# A two-helix minibinder against a Halorubraceae site-specific integrase

A single tryptophan stands out in this binding site, among leucines, glutamates and stretches of loop. The target is a site-specific integrase from Halorubraceae, possibly just one domain of it, and the binder is a 65-residue minibinder. All structures and outcomes here come from computation, not experiment.

Target sequence: MELEPIDPETALELYIAEKEMELSKSTLRSHRSRLGHFIRWCDERDITNLNELTGRKLQEFRLWRRNDGDLCKVSVKTQIDTLRVFIRWLGPSTL

Starting binder: SSEDEEMLRFLRFINRNAERRLAEHERRLEEAAGDPEVSRKIRRIIRLSRKFLREIRAQIEALQS

Modelled complex:
């Protein structure tokens, strides 16, 4: 019997559903887009279970996102800040 | 192992946080009884929360067995 993974997309959908009660539609759209890049990265790295996330993995995402989008430092910071909001929402204090 | 202990601590943190949020959503649903649109949104959140918790609990159980 296959283990049920802690699916990053499931966590994202819950996050968005909760934030819909608090944030404007335009802010939600921005968060969905930025976190969508994180989900795409998870797919590319075969991260199917959120328990695979580490501080090292998050640094790998930062480097990947800068190169993937050819982003300036301000745009990379915005991407990472949104991801940190999502990670903080998850609850682990050490990421 | 040390890796399993770190993983279990991570899983327990997100499990407790998700449980706390689910309980809050269940209370909010009771408060929203007079507003069908708000109630619908909260019920979706609860459904997604329960799915998320099932995934977390399965991972915890696997590490403890």
């Amino acid at each position: 019997m296959e283990l049920e993974p802690i699916d990053p997309e499931t966590a994202l959908e819950l996050y968005i559903a909760e934030k819909e009660m608090e944030l404007s539609k335009s802010t939600l759209r921005s968060h969905r887009s930025r976190l969508g890049h994180f989900i795409r990265w998870c797919d590319e790295r075969d991260i199917t279970n959120l328990n695979e996330l580490t501080g090292r993995k998050l640094q790998e995402f930062r480097l990947w996102r800068r190169n993937d989008g050819d982003l300036c430092k301000v745009s990379v910071k915005t991407q990472i800040d949104t991801l940190r909001v999502f990670i903080r929402w998850l609850g682990p204090s050490t990421l | 192992s040390s890796e399993d202990e770190e993983m279990l601590r991570f899983l327990r943190f997100i499990n407790r946080n998700a449980e706390r949020r689910l309980a809050e959503h269940e209370r909010r649903l009771e408060e929203a009884a007079g507003d069908p649109e708000v109630s619908r949104k909260i019920r979706r959140i609860i459904r997604l929360s329960r799915k998320f918790l099932r995934e977390i609990r399965a991972q915890i159980e696997a590490l403890q067995s």

Binder helix 1 runs past target Asn51, Pro92, Trp89 and Glu18. Helix 2 lies along the target helix bearing Glu13 and Leu14 and reaches the N-terminal loop around Glu4. Every mutation is in the binder, and each candidate is built on and compared with the running best.

## The N-terminal loop and the interface margins

The candidate with M7K and E55Q shows a predicted gain in affinity. On helix 2, Glu55 sat close to the like charge of target Glu4. Gln55 hydrogen-bonds to that residue instead, and binder Arg54 gains a salt bridge to it. On helix 1, Lys7 only grazes target Asn51, where methionine packed. Relief of repulsion is the likely benefit, though neither mutation is tested alone. Both carry forward in the new running best.

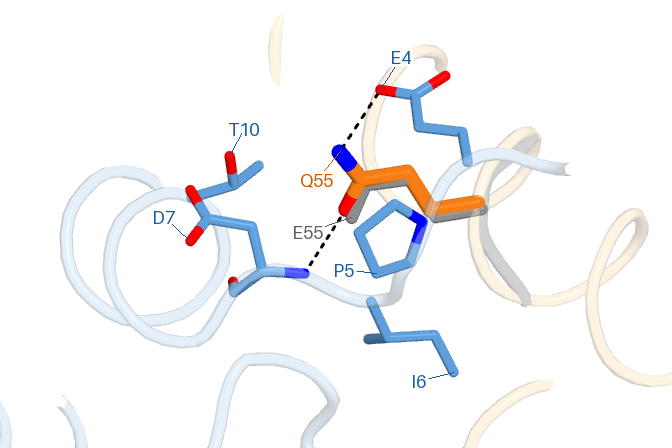
E55Q beside target Glu4, Asp7 and Thr10, with the old side chain gray, the new one orange and target residues blue. These views use one predicted model apiece and draw its polar contacts as dashes; the text goes by what most predictions agree on, which may be fewer bonds.

For binding, K41I with Q59Y is predicted to be strongly detrimental. Ile41 rests on target Met21 as lysine did. Tyr59 packs broadly along the N-terminal loop but loses glutamine's hydrogen bond to the target Glu4 backbone, and binder Arg54 loses its salt bridge. The extra packing seems a poor exchange for those polar contacts, and the pair is dropped.

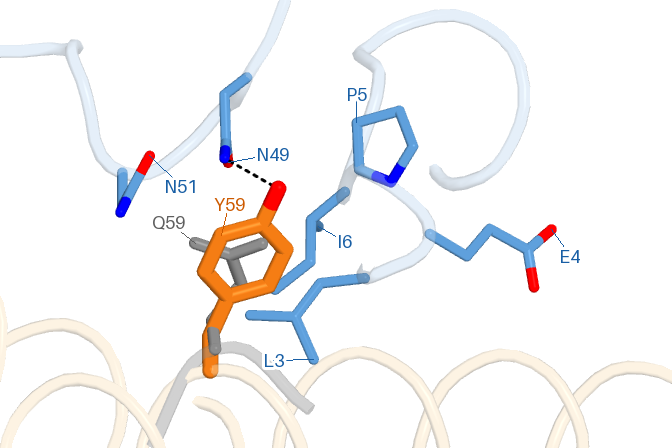
Q59Y among target Leu3, Glu4, Ile6 and Asn49.

Following F13V and R44L, the modelled complex is about equally stable. Val13 still meets target Pro92 and adds Gly91, while Leu44 gives up arginine's salt bridge to target Glu13. Neither the ring nor that bridge appears essential, and the running best stays.

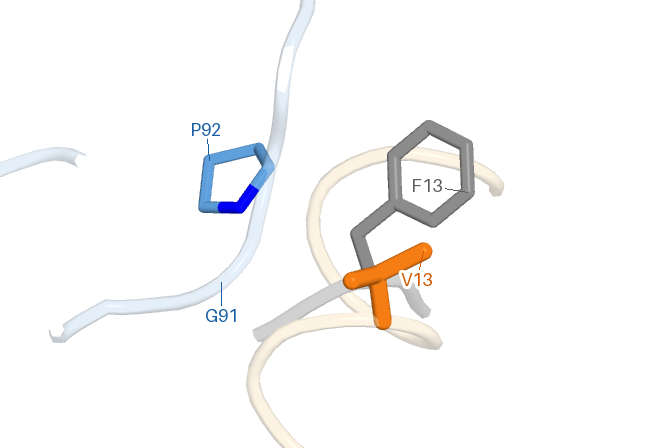
F13V next to target Gly91 and Pro92.

## The hydrophobic patch and the glutamate-bearing helix

With F52V and A58Q, the interface is expected to bind worse. Phe52 spanned target Ile6, Ala11, Leu14 and Leu90, whereas valine reaches only Leu14. Gln58 adds a hydrogen bond to the target Glu4 backbone, which probably cannot make up for an underfilled hydrophobic patch. Neither is kept.

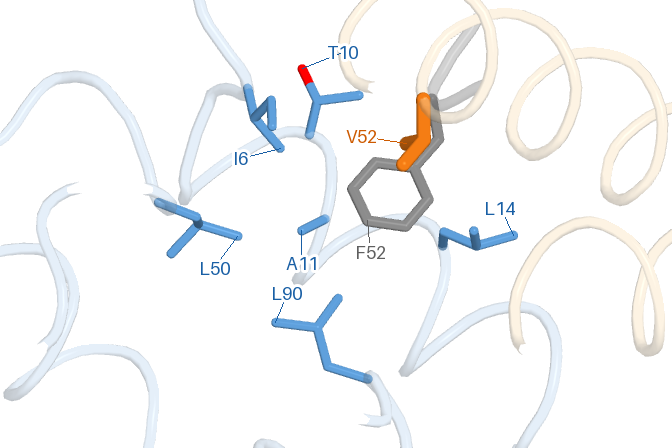
F52V facing target Ile6, Ala11, Leu14 and Leu90.

R44Y with L48F falls far below the running best in predicted binding and is set aside. Tyr44 trades the salt bridge to target Glu13 for packing on Ala17. Phe48 keeps target Leu14 but loses leucine's contact with Glu13. Since the bridge was lost earlier at little cost, the likelier trouble is aromatic bulk between the helices.

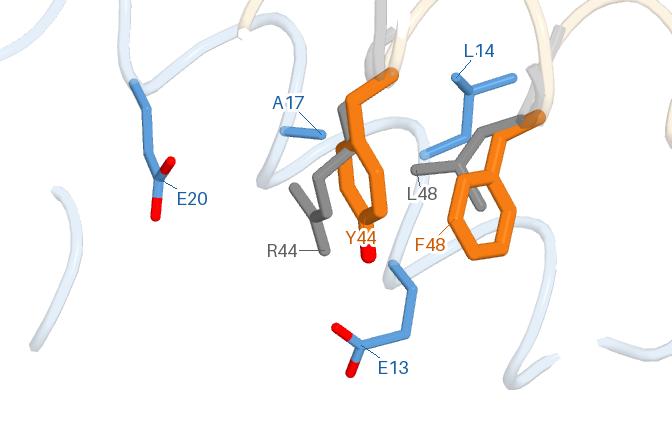
L48F and R44Y along target Glu13, Leu14 and Ala17.

The R20E and R21D candidate shows a predicted loss of affinity. Binder position 20 has no lasting target contact either way. Arg21 lay against target Trp89 and hydrogen-bonded to its backbone, while Asp21 does neither and brings negative charge near target Glu18. Binder Asn17 also loses its backbone hydrogen bonds. Repulsion and lost anchoring plausibly combine, and the pair is discarded.

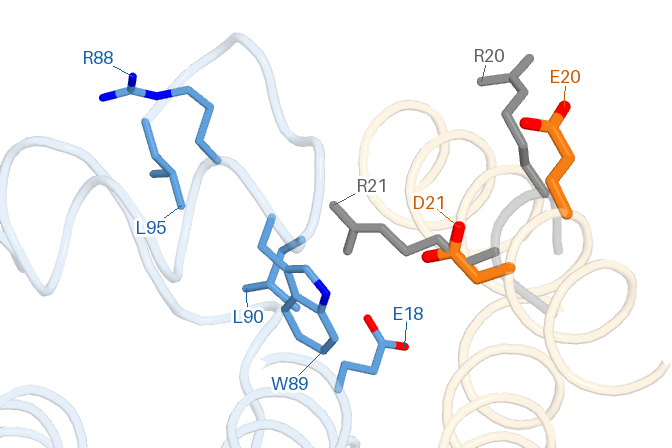
R21D and R20E, with target Glu18, Trp89 and Leu90.

## Around target Asn51

F10I with L63E is computed to be detrimental and is not retained. Phe10 packed against target Leu50 and Asn51, but the shorter isoleucine merely brushes Pro92. Binder position 63 stays clear of the target, yet Arg54 and Gln55 lose their polar links to target Glu4. Lost reach at position 10 may contribute, as may added negative charge near an acidic target.

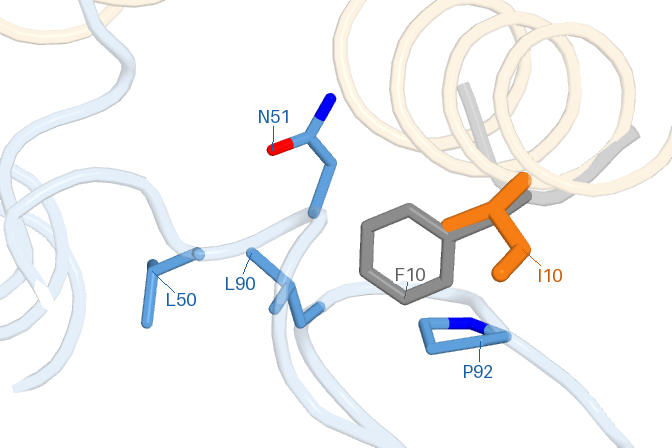
F10I near target Leu50, Asn51 and Pro92.

After K7R and L11Y, the modelled complex is less stable, so neither is kept. Arg7 skims target Asn51 just as lysine did. Tyr11 leaves leucine's contact with Asn51 to pack on target Ile6 and hydrogen-bond to Asn49. The salt bridge and side-chain hydrogen bond to target Glu4 disappear, suggesting that the larger residue unsettles this end of the interface.

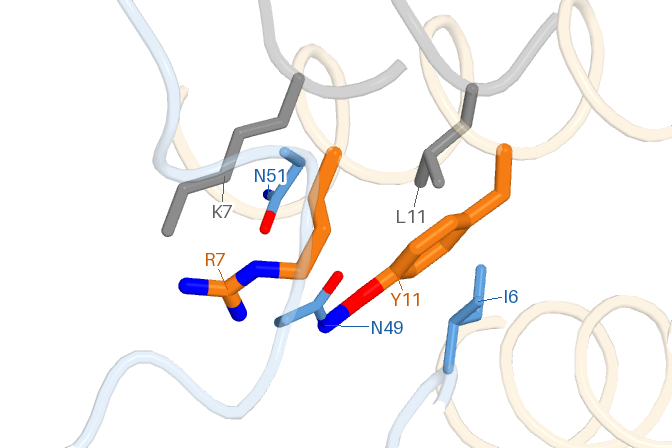
L11Y and K7R near target Ile6, Asn49 and Asn51.

With K7N and F10W, the interface is predicted to bind much as before. Asn7 remains marginal at target Asn51, and Trp10 covers target Leu50 and Asn51 as phenylalanine did. Either aromatic ring seems to serve here. The running best is unchanged.

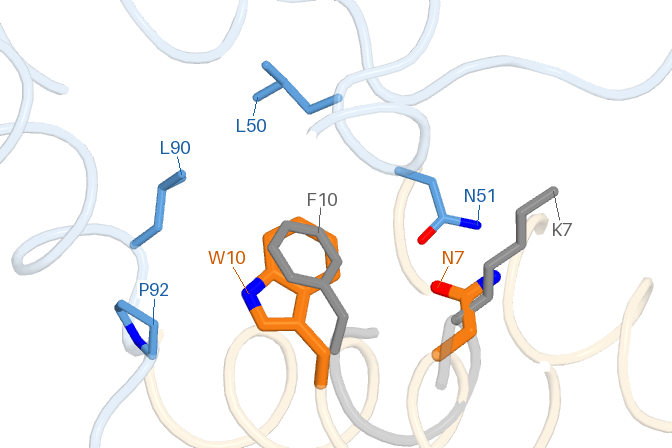
F10W and K7N beside target Leu50, Asn51 and Pro92.

## The central patch and the Trp89 edge

F52H with I56F greatly underperforms the running best in predicted binding. The binder cannot be placed reliably, so the new contacts are unknown. Phe52 had covered the hydrophobic patch, with Ile56 beside it on target Ile6. A polar ring and a bulkier neighbour could each disturb that fit, and both are dropped.

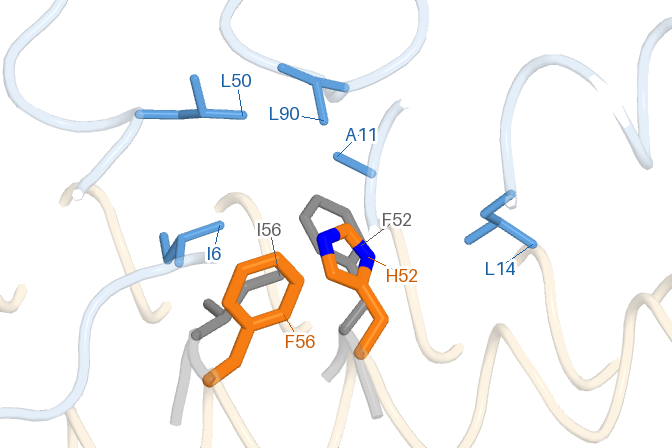
F52H and I56F, with target Ile6, Leu14 and Leu90.

The R21H and F52Y candidate shows a large predicted loss of affinity. His21 still touches target Trp89 but lacks arginine's hydrogen bond to its backbone. Tyr52 retains target Ile6, Ala11 and Leu14 but loses Leu90, perhaps because its hydroxyl suits the nonpolar patch poorly. The cost cannot be divided between them, and neither carries forward.

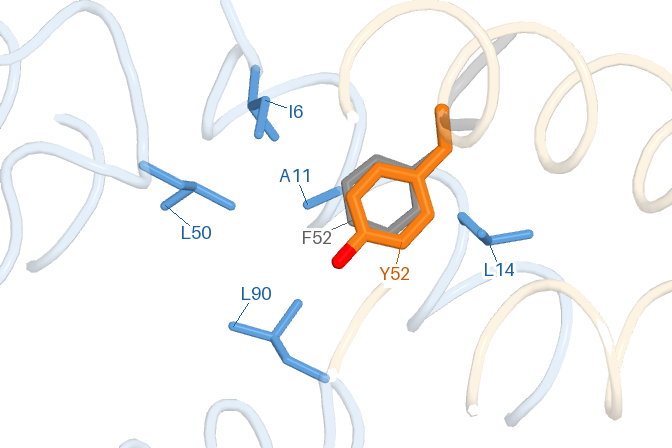
F52Y against target Ile6, Ala11, Leu14 and Leu90.

R21T with R54N is expected to be highly detrimental and is also left behind. Thr21 loses target Trp89 and only just reaches Glu18, while Asn54 gives up the salt bridge to target Glu4. Both arginines probably help because they are long and positively charged against an acidic surface.

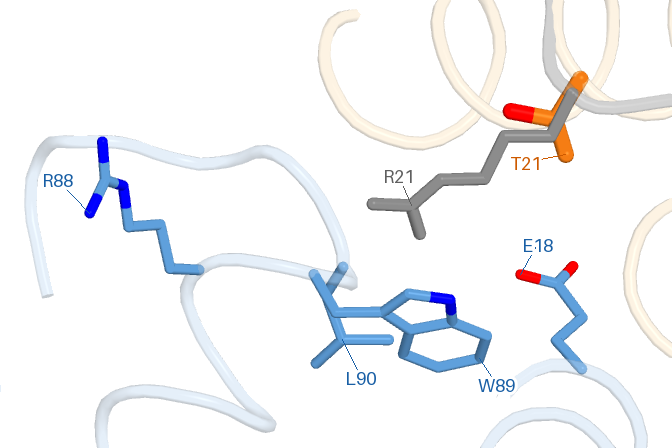
R21T near target Glu18 and Trp89.

Following N17W and A58H, the computed complex is less stable. Trp17 keeps asparagine's hydrogen bond to the target Trp89 backbone, loses the one to Leu90, and spreads over Leu90, Gly91 and Pro92. His58 packs on target Glu4, which alanine only grazed. Binder Ile14 loses target Leu90, so the new ring may displace useful packing. The running best stands.

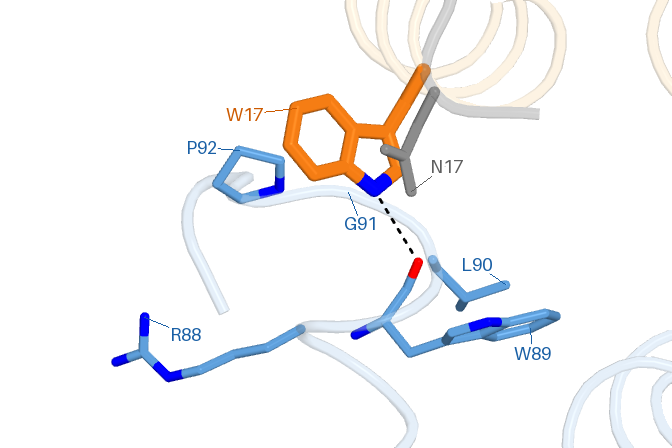
N17W beside target Trp89, Leu90, Gly91 and Pro92.

With L48R and S49N, the interface is predicted to bind far worse, and no dependable arrangement emerges. Leu48 had packed on target Glu13 and Leu14, while Ser49 lightly touched Leu14 and Glu18. Larger polar side chains may fit badly against Leu14, even with acids nearby. Both are discarded.

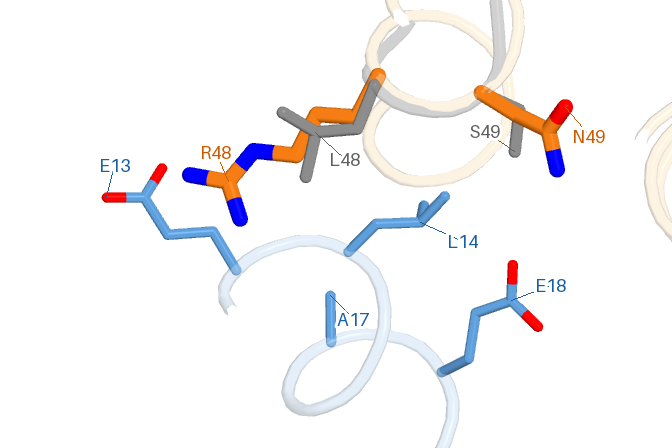
L48R and S49N, with target Glu13, Leu14 and Glu18.

## The start of helix 1 and the Asn51 loop

E6R with L11D far outperforms the running best in predicted binding. Glu6 made no lasting contact, whereas Arg6 hydrogen-bonds to the backbone of target Asn51 and Leu53. Asp11 keeps leucine's packing on Asn51 and adds a hydrogen bond to it. Binder Phe52 and Gln55 also pick up target Thr10, although Asn17 loses its bonds to target Trp89 and Leu90. The two mutations plausibly secure this end of helix 1, but their shares are unknown. Both enter the new running best.

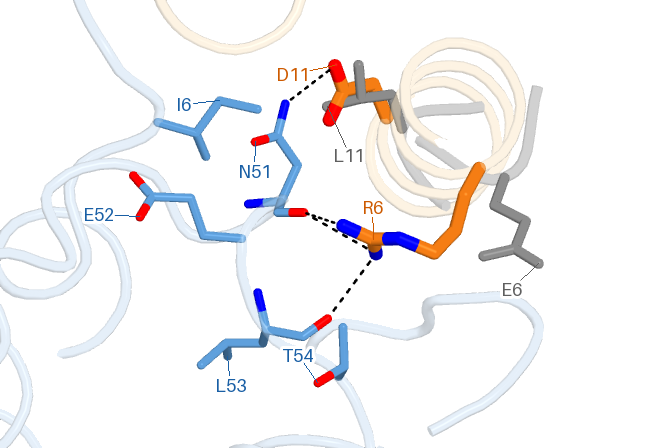
L11D and E6R beside target Asn51, Glu52 and Leu53.

The K7Y and S49V candidate shows a predicted loss of affinity. Tyr7 packs on target Asn51, as lysine now does, and Val49 meets target Leu14 more firmly than serine. Binder Asn17 regains its earlier hydrogen bonds, but Arg6 loses target Leu53 and Phe52 loses Thr10. These mixed changes do not clearly explain the result, and neither mutation is kept.

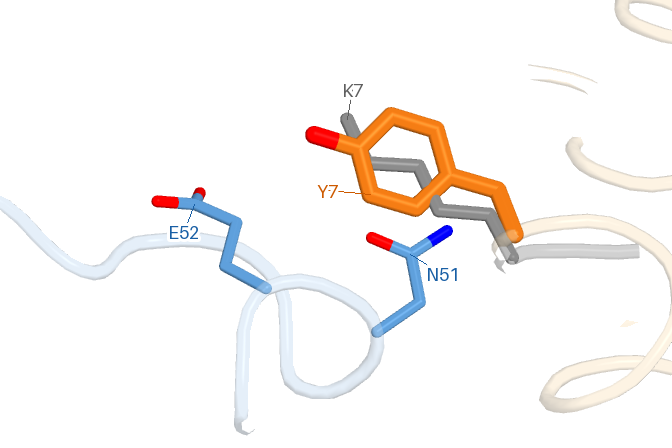
K7Y next to target Asn51 and Glu52.

## The whole interface

The best design overall carries E6R, M7K, L11D and E55Q. Its predicted binding is far better than that of the starting binder, and its interface is modelled with confidence.

Final binder: SSEDERKLRFDRFINRNAERRLAEHERRLEEAAGDPEVSRKIRRIIRLSRKFLRQIRAQIEALQS

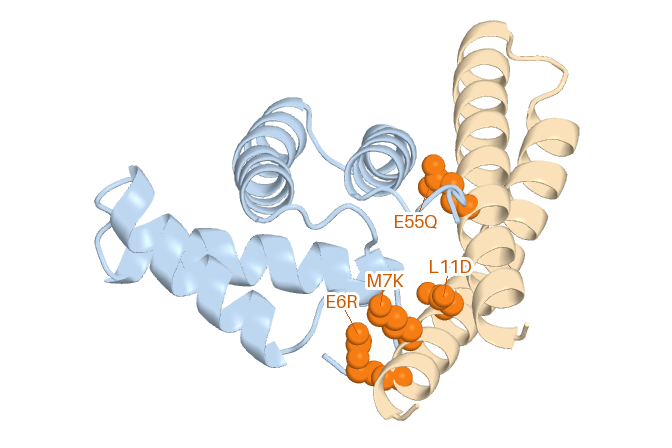
The final complex, with the target pale blue, the binder pale orange and side chains that differ from the start as orange spheres.

Because mutations come in pairs, preferences at single positions are inferences. At the centre, the predictions favor a fitted hydrophobic core: binder Phe52 on the target patch of Ile6, Ala11, Leu14 and Leu90, supported by Ile14, Leu48 and Ile56. Binder position 10 suits an aromatic ring against target Leu50 and Asn51.

Around that core, they favor polar side chains with specific partners. Binder Arg6 and Asp11 hold the target's Asn51 loop, Arg21 reaches Trp89 and Glu18, and Gln55 and Gln59 hydrogen-bond to the N-terminal loop. Binder positions 13 and 44 appear more forgiving.

The predictions disfavor a smaller or more polar residue at binder position 52, shorter replacements for Arg21, and acids directly facing target Glu4 or Glu18. They also argue against extra bulk at binder positions 11, 17, 48 and 59, even where it brings new contacts.